The binder covers a patch of a STAS/SEC14 domain-containing protein from Pontibacter that is part loop, part strand and part helix. The loops present tyrosine, methionine and phenylalanine side chains beside an arginine, while a strand and a helix supply two more tyrosines and a second arginine.

Target sequence: MVLSSTPYHHVEYYQPHNVIVSQWYGACSSEEYREALYTFLNFVRSNNVPYAISDRRMLPSISLEDLEWTLDEYLEDFCKLPLKRYAFINSFDPVAEKQIQQLIEREKQLPFPFKIKVFQDLTSAYRWVLEEDEV

The binder is a nanobody, starting from this sequence: EVQLVESGGGLVQPGRSLTLSCAASGFTVSTVFMGWYRQAPGKQRELVAAIHRGRTIYADSVKGRFTISRDNAKNSIYLQMNSLRPEDTALYYCAAEVELPVFDPYWGQGTQVTVSS

Residues are numbered sequentially along each chain, not by antibody convention. All structures and changes in binding here come from a computational model, and none is measured.

At the start, the binder's Phe33 in CDR1 rests on target Arg57, Met58 and Phe92, and its CDR2 gathers around target Tyr25 and Met58. CDR3 lies against target Tyr14, Thr123 and Tyr126, with salt bridges from binder Glu97 to target Arg57 and from binder Asp104 to target Arg127. Each step makes one or more swaps in the template, the best binder design so far.

Step 1, p.Tyr58Ile + p.Asp104Tyr, is predicted to be harmless but no help. Binder position 58 in CDR2 gives up only a glancing contact with target Phe92. In CDR3, Tyr104 cannot keep the salt bridge to target Arg127 and just grazes Thr123, while binder Arg53 gains a hydrogen bond to target Tyr25. The bridge may be worth little here, or its loss may be offset. The template is unchanged.

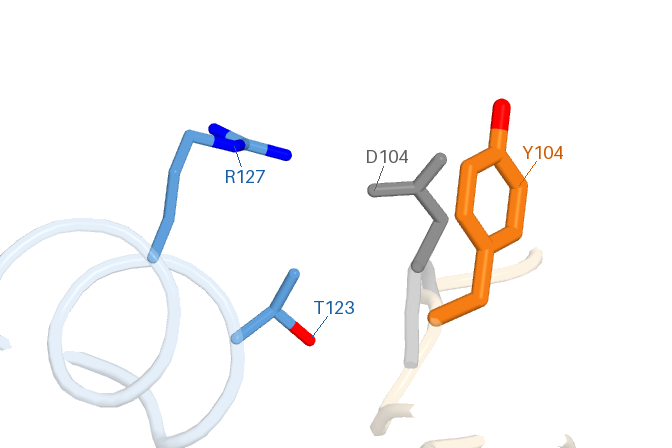
The swap p.Asp104Tyr beside target Thr123 and Arg127, with the old side chain gray, the new one orange and target residues blue. These views use one predicted model apiece and draw its polar contacts as dashes; the text follows the consensus of the predictions, so the two can differ.

Step 2, p.Leu100Phe, gives a better predicted binder. The CDR3 leucine only brushes target Tyr14, whereas phenylalanine lies against target Glu12, Tyr14 and Val21. The broad, flat ring probably covers a surface that leucine cannot span. Elsewhere, binder Arg53 gains a hydrogen bond to target Ser5, and binder Phe33 leaves target Phe92. This design becomes the template.

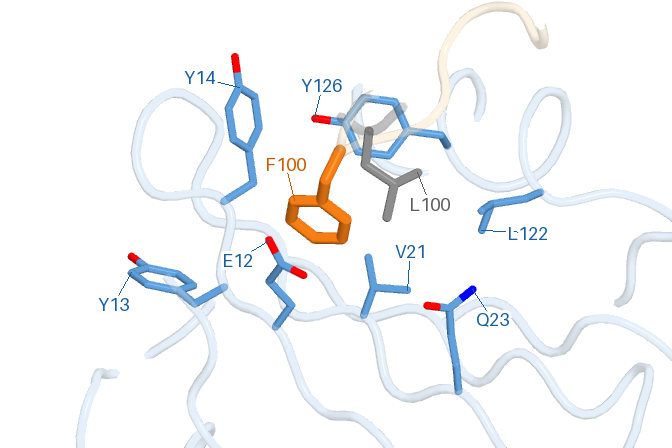
The swap p.Leu100Phe with target Glu12, Tyr14, Val21 and their neighbors.

Step 3, p.Phe100Gly + p.Phe103Tyr, scores below the template and is dropped. The model cannot place this binder reliably, so only the old contacts offer clues. Glycine removes the ring resting on target Glu12, Tyr14 and Val21 and may loosen CDR3. Tyrosine adds a hydroxyl where binder Phe103 meets target Tyr126 and Leu130. Either swap could be responsible.

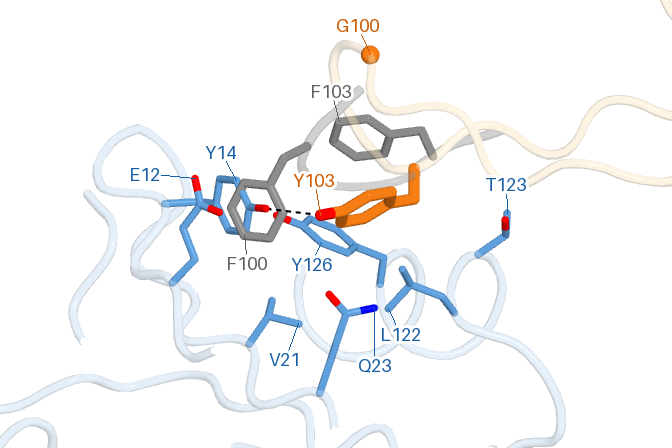
The swaps p.Phe100Gly + p.Phe103Tyr near target Tyr14, Val21, Leu122 and Tyr126.

Step 4, p.Ile57Asp + p.Val102Ile + p.Pro105Ala, is expected to be a much weaker binder. No dependable complex emerges. In the template, CDR3 residues Val102 and Pro105 only skim the target helix, but Ile57 in CDR2 sits on target Met58 and Phe92. Putting a carboxylate against those nonpolar side chains is a plausible cost, though it is not tested alone. None of the swaps is kept.

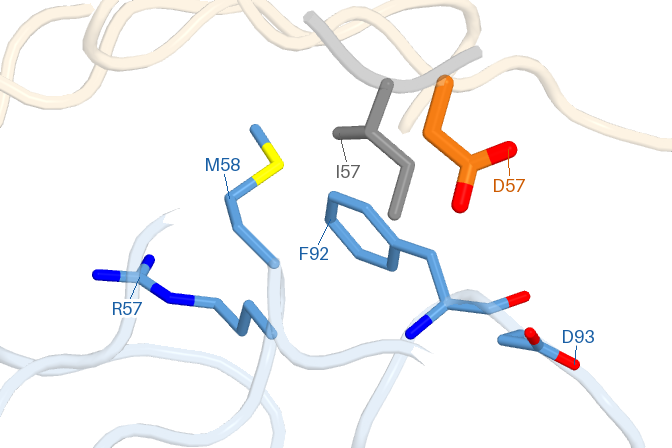
The swap p.Ile57Asp with target Arg57, Met58, Phe92 and Asp93.

Step 5, p.Arg53Leu + p.Arg55Trp + p.Phe100Trp, scores about level with the template, which stays. In CDR2, Leu53 loses the arginine's hydrogen bonds to target Ser5 and His10. Binder Trp55 keeps a bond to the backbone of target Tyr25, adds one to that of Pro7, and spreads over Gly26 and Ala27. Binder Trp100 covers the same residues as phenylalanine. Gains and losses may cancel, or each may be small.

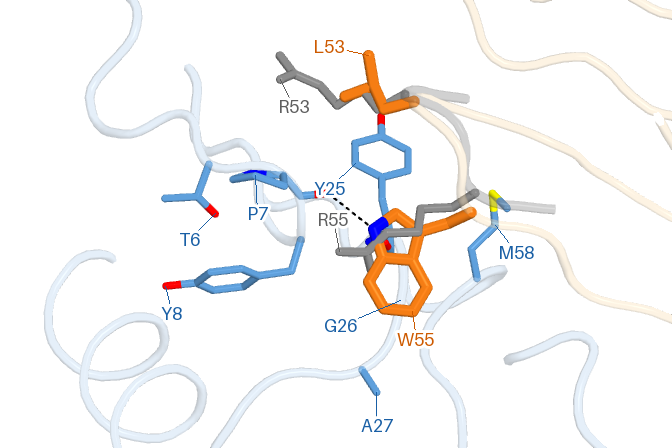
The swaps p.Arg53Leu + p.Arg55Trp near target Pro7, Tyr25, Gly26 and Ala27.

Step 6, p.Phe100Gln + p.Pro101Tyr + p.Phe103Arg, is predicted to destabilize the complex greatly. Its geometry is too uncertain to read. The original CDR3 residues form a nonpolar face against target Tyr14, Val21, Tyr126 and Leu130. Replacing both phenylalanines with polar side chains, and removing the proline's restraint on the backbone, probably dismantles that face. The template stands.

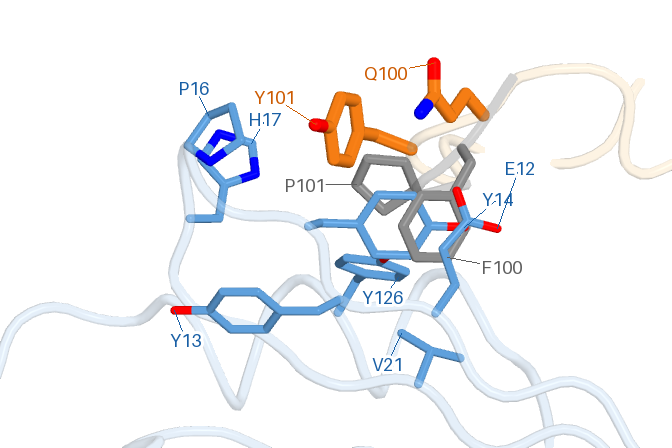
The swaps p.Phe100Gln + p.Pro101Tyr among target Glu12, Tyr14, His17 and Tyr126.

Step 7, p.Ile57Val + p.Glu97Met, yields a far poorer predicted binder and is discarded. The model finds no convincing way to dock it. Valine shortens the side chain that rests on target Met58 and Phe92, and methionine removes the charge that pairs with target Arg57. The lost salt bridge is the larger chemical change, but the two effects cannot be separated.

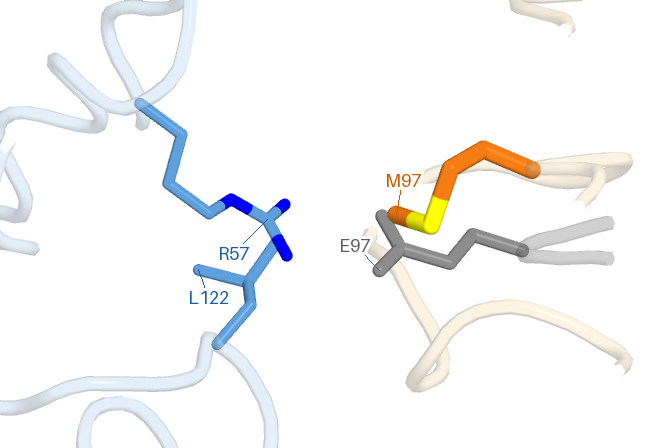
The swap p.Glu97Met with target Arg57 and Leu122.

Step 8, p.His52Ser + p.Arg55Ala + p.Asp104Glu, scores far above the template. Both CDR2 swaps give up hydrogen bonds to target Tyr25 yet stay against it. Binder Ser52 and Ala50 now reach target Met58, binder Phe33 regains target Phe92, and binder Arg53 bonds to the backbone of target Thr6. Smaller side chains may let CDR2 settle closer. In CDR3, Asp104 only grazes target Thr123 in the template, whereas the longer glutamate forms a salt bridge with target Arg127. The credit cannot be divided, and all three swaps carry forward.

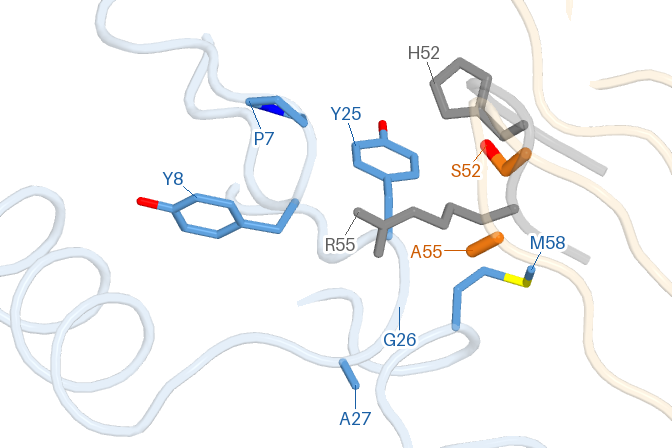
The swaps p.His52Ser + p.Arg55Ala around target Tyr25, Gly26 and Met58.

Step 9, p.Ser52Phe + p.Thr56Phe + p.Pro101Val, is predicted to be very harmful. Binder Phe52 extends to target Gln23, but binder Ala50 loses target Met58 and binder Arg53 loses its bond to target Thr6, as though the ring props CDR2 away. Binder position 56 remains peripheral. In CDR3, Val101 makes only faint contact with target Tyr14 and Tyr126, where proline sits snugly. The swaps are set aside.

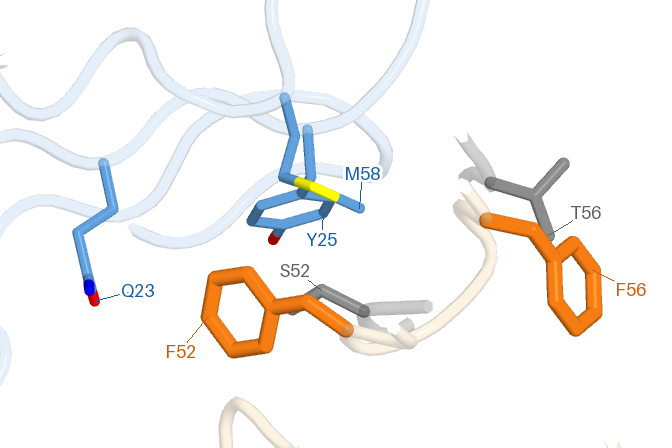
The swaps p.Ser52Phe + p.Thr56Phe with target Gln23, Tyr25 and Met58.

Step 10, p.Glu99Phe + p.Pro105Leu, is expected to be a stronger binder. Glu99 in CDR3 has no lasting partner, while phenylalanine lies against target Tyr14 and Tyr126, as binder Phe100 withdraws from target Glu12 and Tyr14. Binder Leu105 makes a backbone hydrogen bond to target Thr123, perhaps using the amide hydrogen that proline lacks. Binder Glu97 also gains a bond to the backbone of target Leu122, though it nears the like charge of target Asp121. Either swap could help, and both enter the template.

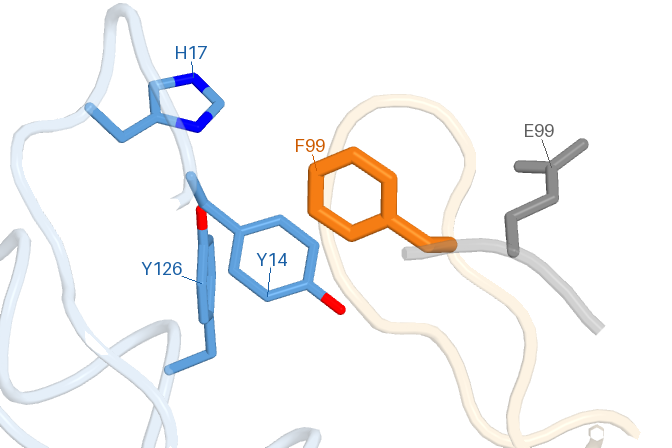
The swap p.Glu99Phe with target Tyr14, His17 and Tyr126.

Step 11, p.Phe33His + p.Ser52Leu + p.Ile57Tyr, gives a poorer predicted binder and is not kept. The smaller, more polar His33 in CDR1 holds target Arg57 but loses Met58 and Phe92. Binder Leu52 reaches target Gln23, binder Tyr57 loses target Asp93, and binder Glu97 no longer bonds to target Thr123. Thinner nonpolar cover and crowding in CDR2 may both contribute.

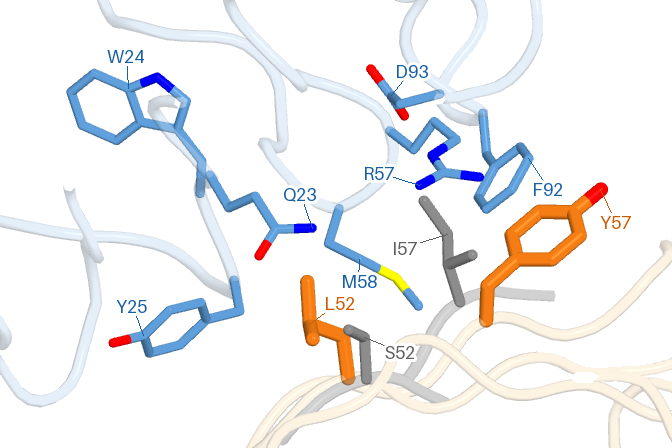
The swaps p.Ser52Leu + p.Ile57Tyr near target Gln23, Tyr25, Met58 and Phe92.

Step 12, p.Ala55Thr + p.Glu97Val + p.Glu104Trp, scores far below the template, which is retained. The binder's placement is unresolved. The swaps remove the carboxylates that pair with target Arg57 and Arg127, and valine cannot reproduce the glutamate's hydrogen bonds to target Leu122 and Thr123. Losing these polar anchors is the likely cause, although binder Thr55 also adds bulk near target Tyr25.

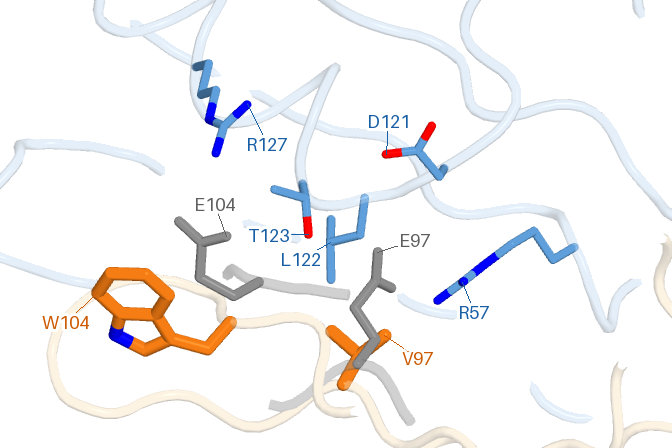
The swaps p.Glu97Val + p.Glu104Trp with target Arg57, Leu122, Thr123 and Arg127.

Step 13, p.Phe33Trp, is predicted to destabilize the complex. Tryptophan meets target Arg57, Met58 and Phe92 just as phenylalanine does, so the contacts do not explain the loss. The larger ring may fit less comfortably. The template keeps Phe33.

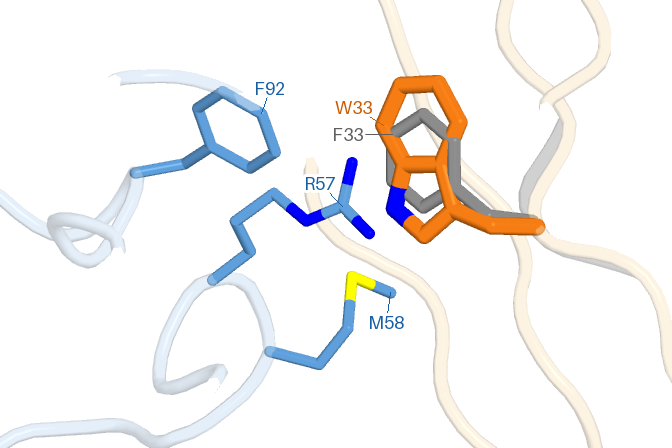
The swap p.Phe33Trp against target Arg57, Met58 and Phe92.

Step 14, p.Ser52Arg, is expected to bind much more weakly. Arginine hydrogen-bonds to target Gln23 but abandons Tyr25 and Met58, and binder Phe33 and Ala50 lose that methionine too. This lone swap suggests that a long, charged side chain here disrupts the surrounding packing by more than a new hydrogen bond repays. Serine stays.

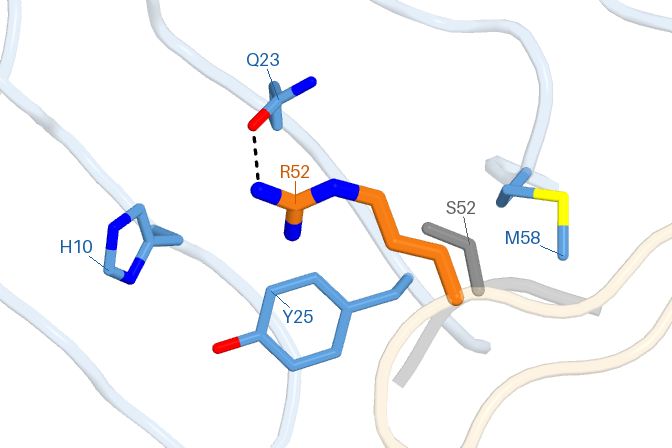
The swap p.Ser52Arg with target His10, Gln23, Tyr25 and Met58.

Step 15, p.Ala50Tyr + p.Thr56Trp + p.Phe103Met, is predicted to be severely harmful and is dropped. There is no trustworthy structure to inspect. Binder Ala50 already touches target Met58, so tyrosine may not fit, and Trp56 adds bulk nearby. In CDR3, a flexible methionine replaces the ring lying on target Tyr14, Leu122 and Tyr126. Any of these could matter.

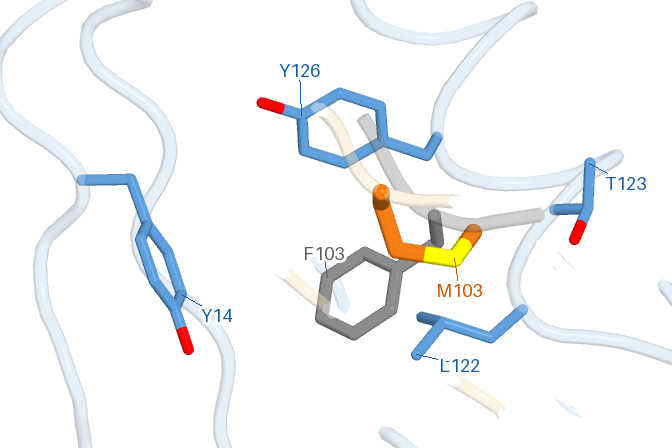
The swap p.Phe103Met among target Tyr14, Leu122, Thr123 and Tyr126.

Step 16, p.Thr56Met + p.Ile57His, leaves predicted binding about the same. Binder Met56, like threonine, hardly reaches target Met58. Binder His57 still covers target Met58 and Phe92, though not Asp93. Binder Ala50 slips off target Met58, and binder Glu97 loses a bond to the backbone of target Thr123 while moving clear of Asp121. These two CDR2 positions appear to allow some variety. The template does not change.

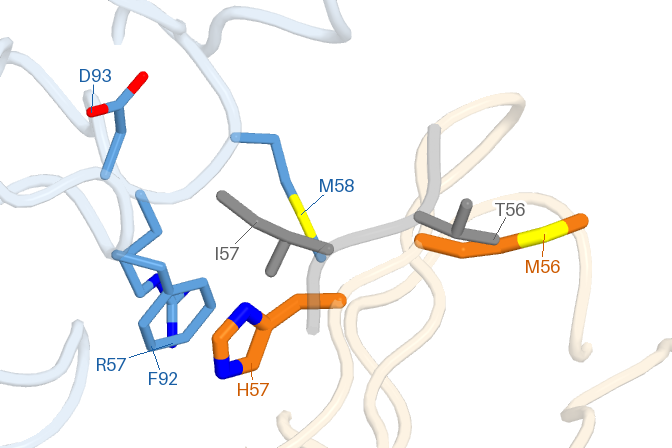
The swaps p.Thr56Met + p.Ile57His beside target Met58, Phe92 and Asp93.

Step 17, p.Leu105Ile, scores far below the template. The backbone hydrogen bond from this CDR3 position to target Thr123 persists, so the contacts leave the drop unexplained. Isoleucine branches closer to the backbone and might strain the loop, but that is conjecture. Leucine is retained.

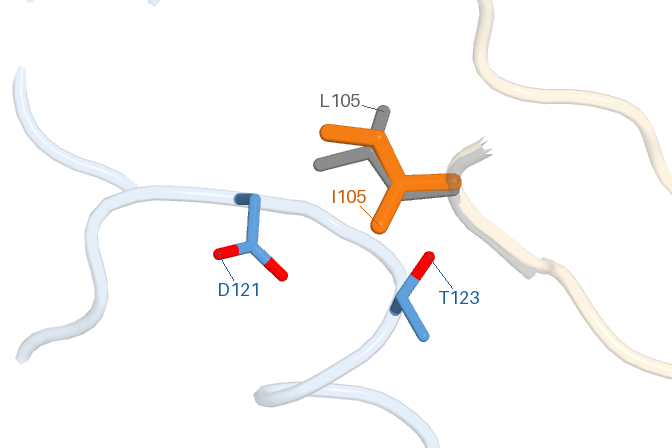
The swap p.Leu105Ile with target Asp121 and Thr123.

The best design is the template from step 10, a far better predicted binder than the start, with a confidently modelled interface. It carries p.His52Ser + p.Arg55Ala + p.Glu99Phe + p.Leu100Phe + p.Asp104Glu + p.Pro105Leu.

Final sequence: EVQLVESGGGLVQPGRSLTLSCAASGFTVSTVFMGWYRQAPGKQRELVAAISRGATIYADSVKGRFTISRDNAKNSIYLQMNSLRPEDTALYYCAAEVFFPVFELYWGQGTQVTVSS

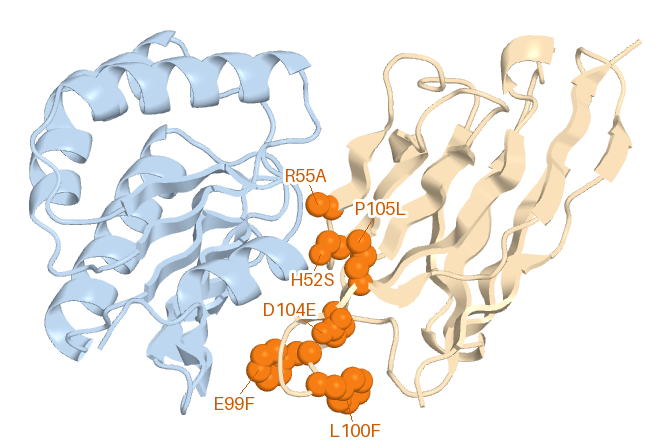
The whole final complex, with the target pale blue, the binder pale orange and side chains that differ from the start as orange spheres.

Over target Tyr25, Met58 and Phe92, the predictions favor a compact binder surface: phenylalanine at 33, small residues at 50, 52 and 55, and an uncharged packing residue such as isoleucine at 57. Binder position 55 can also accommodate tryptophan, and 57 histidine, at least alongside the swaps tested with them. Over target Tyr14, Leu122 and Tyr126, they favor a nonpolar CDR3 with aromatic rings at 99, 100 and 103 and proline at 101, although Phe99 and Phe103 make the direct ring contacts in the final model. Binder glutamates at 97 and 104 pair with target Arg57 and Arg127, and binder Leu105 offers its backbone to target Thr123.

In the binder, the clearest things to avoid are tryptophan at 33, arginine at 52 and isoleucine at 105, each predicted to be harmful alone. Combined swaps also argue, less directly, against bulk at 50 or 52, aspartate at 57, stripping the CDR3 rings, and giving up the negative charge at 97.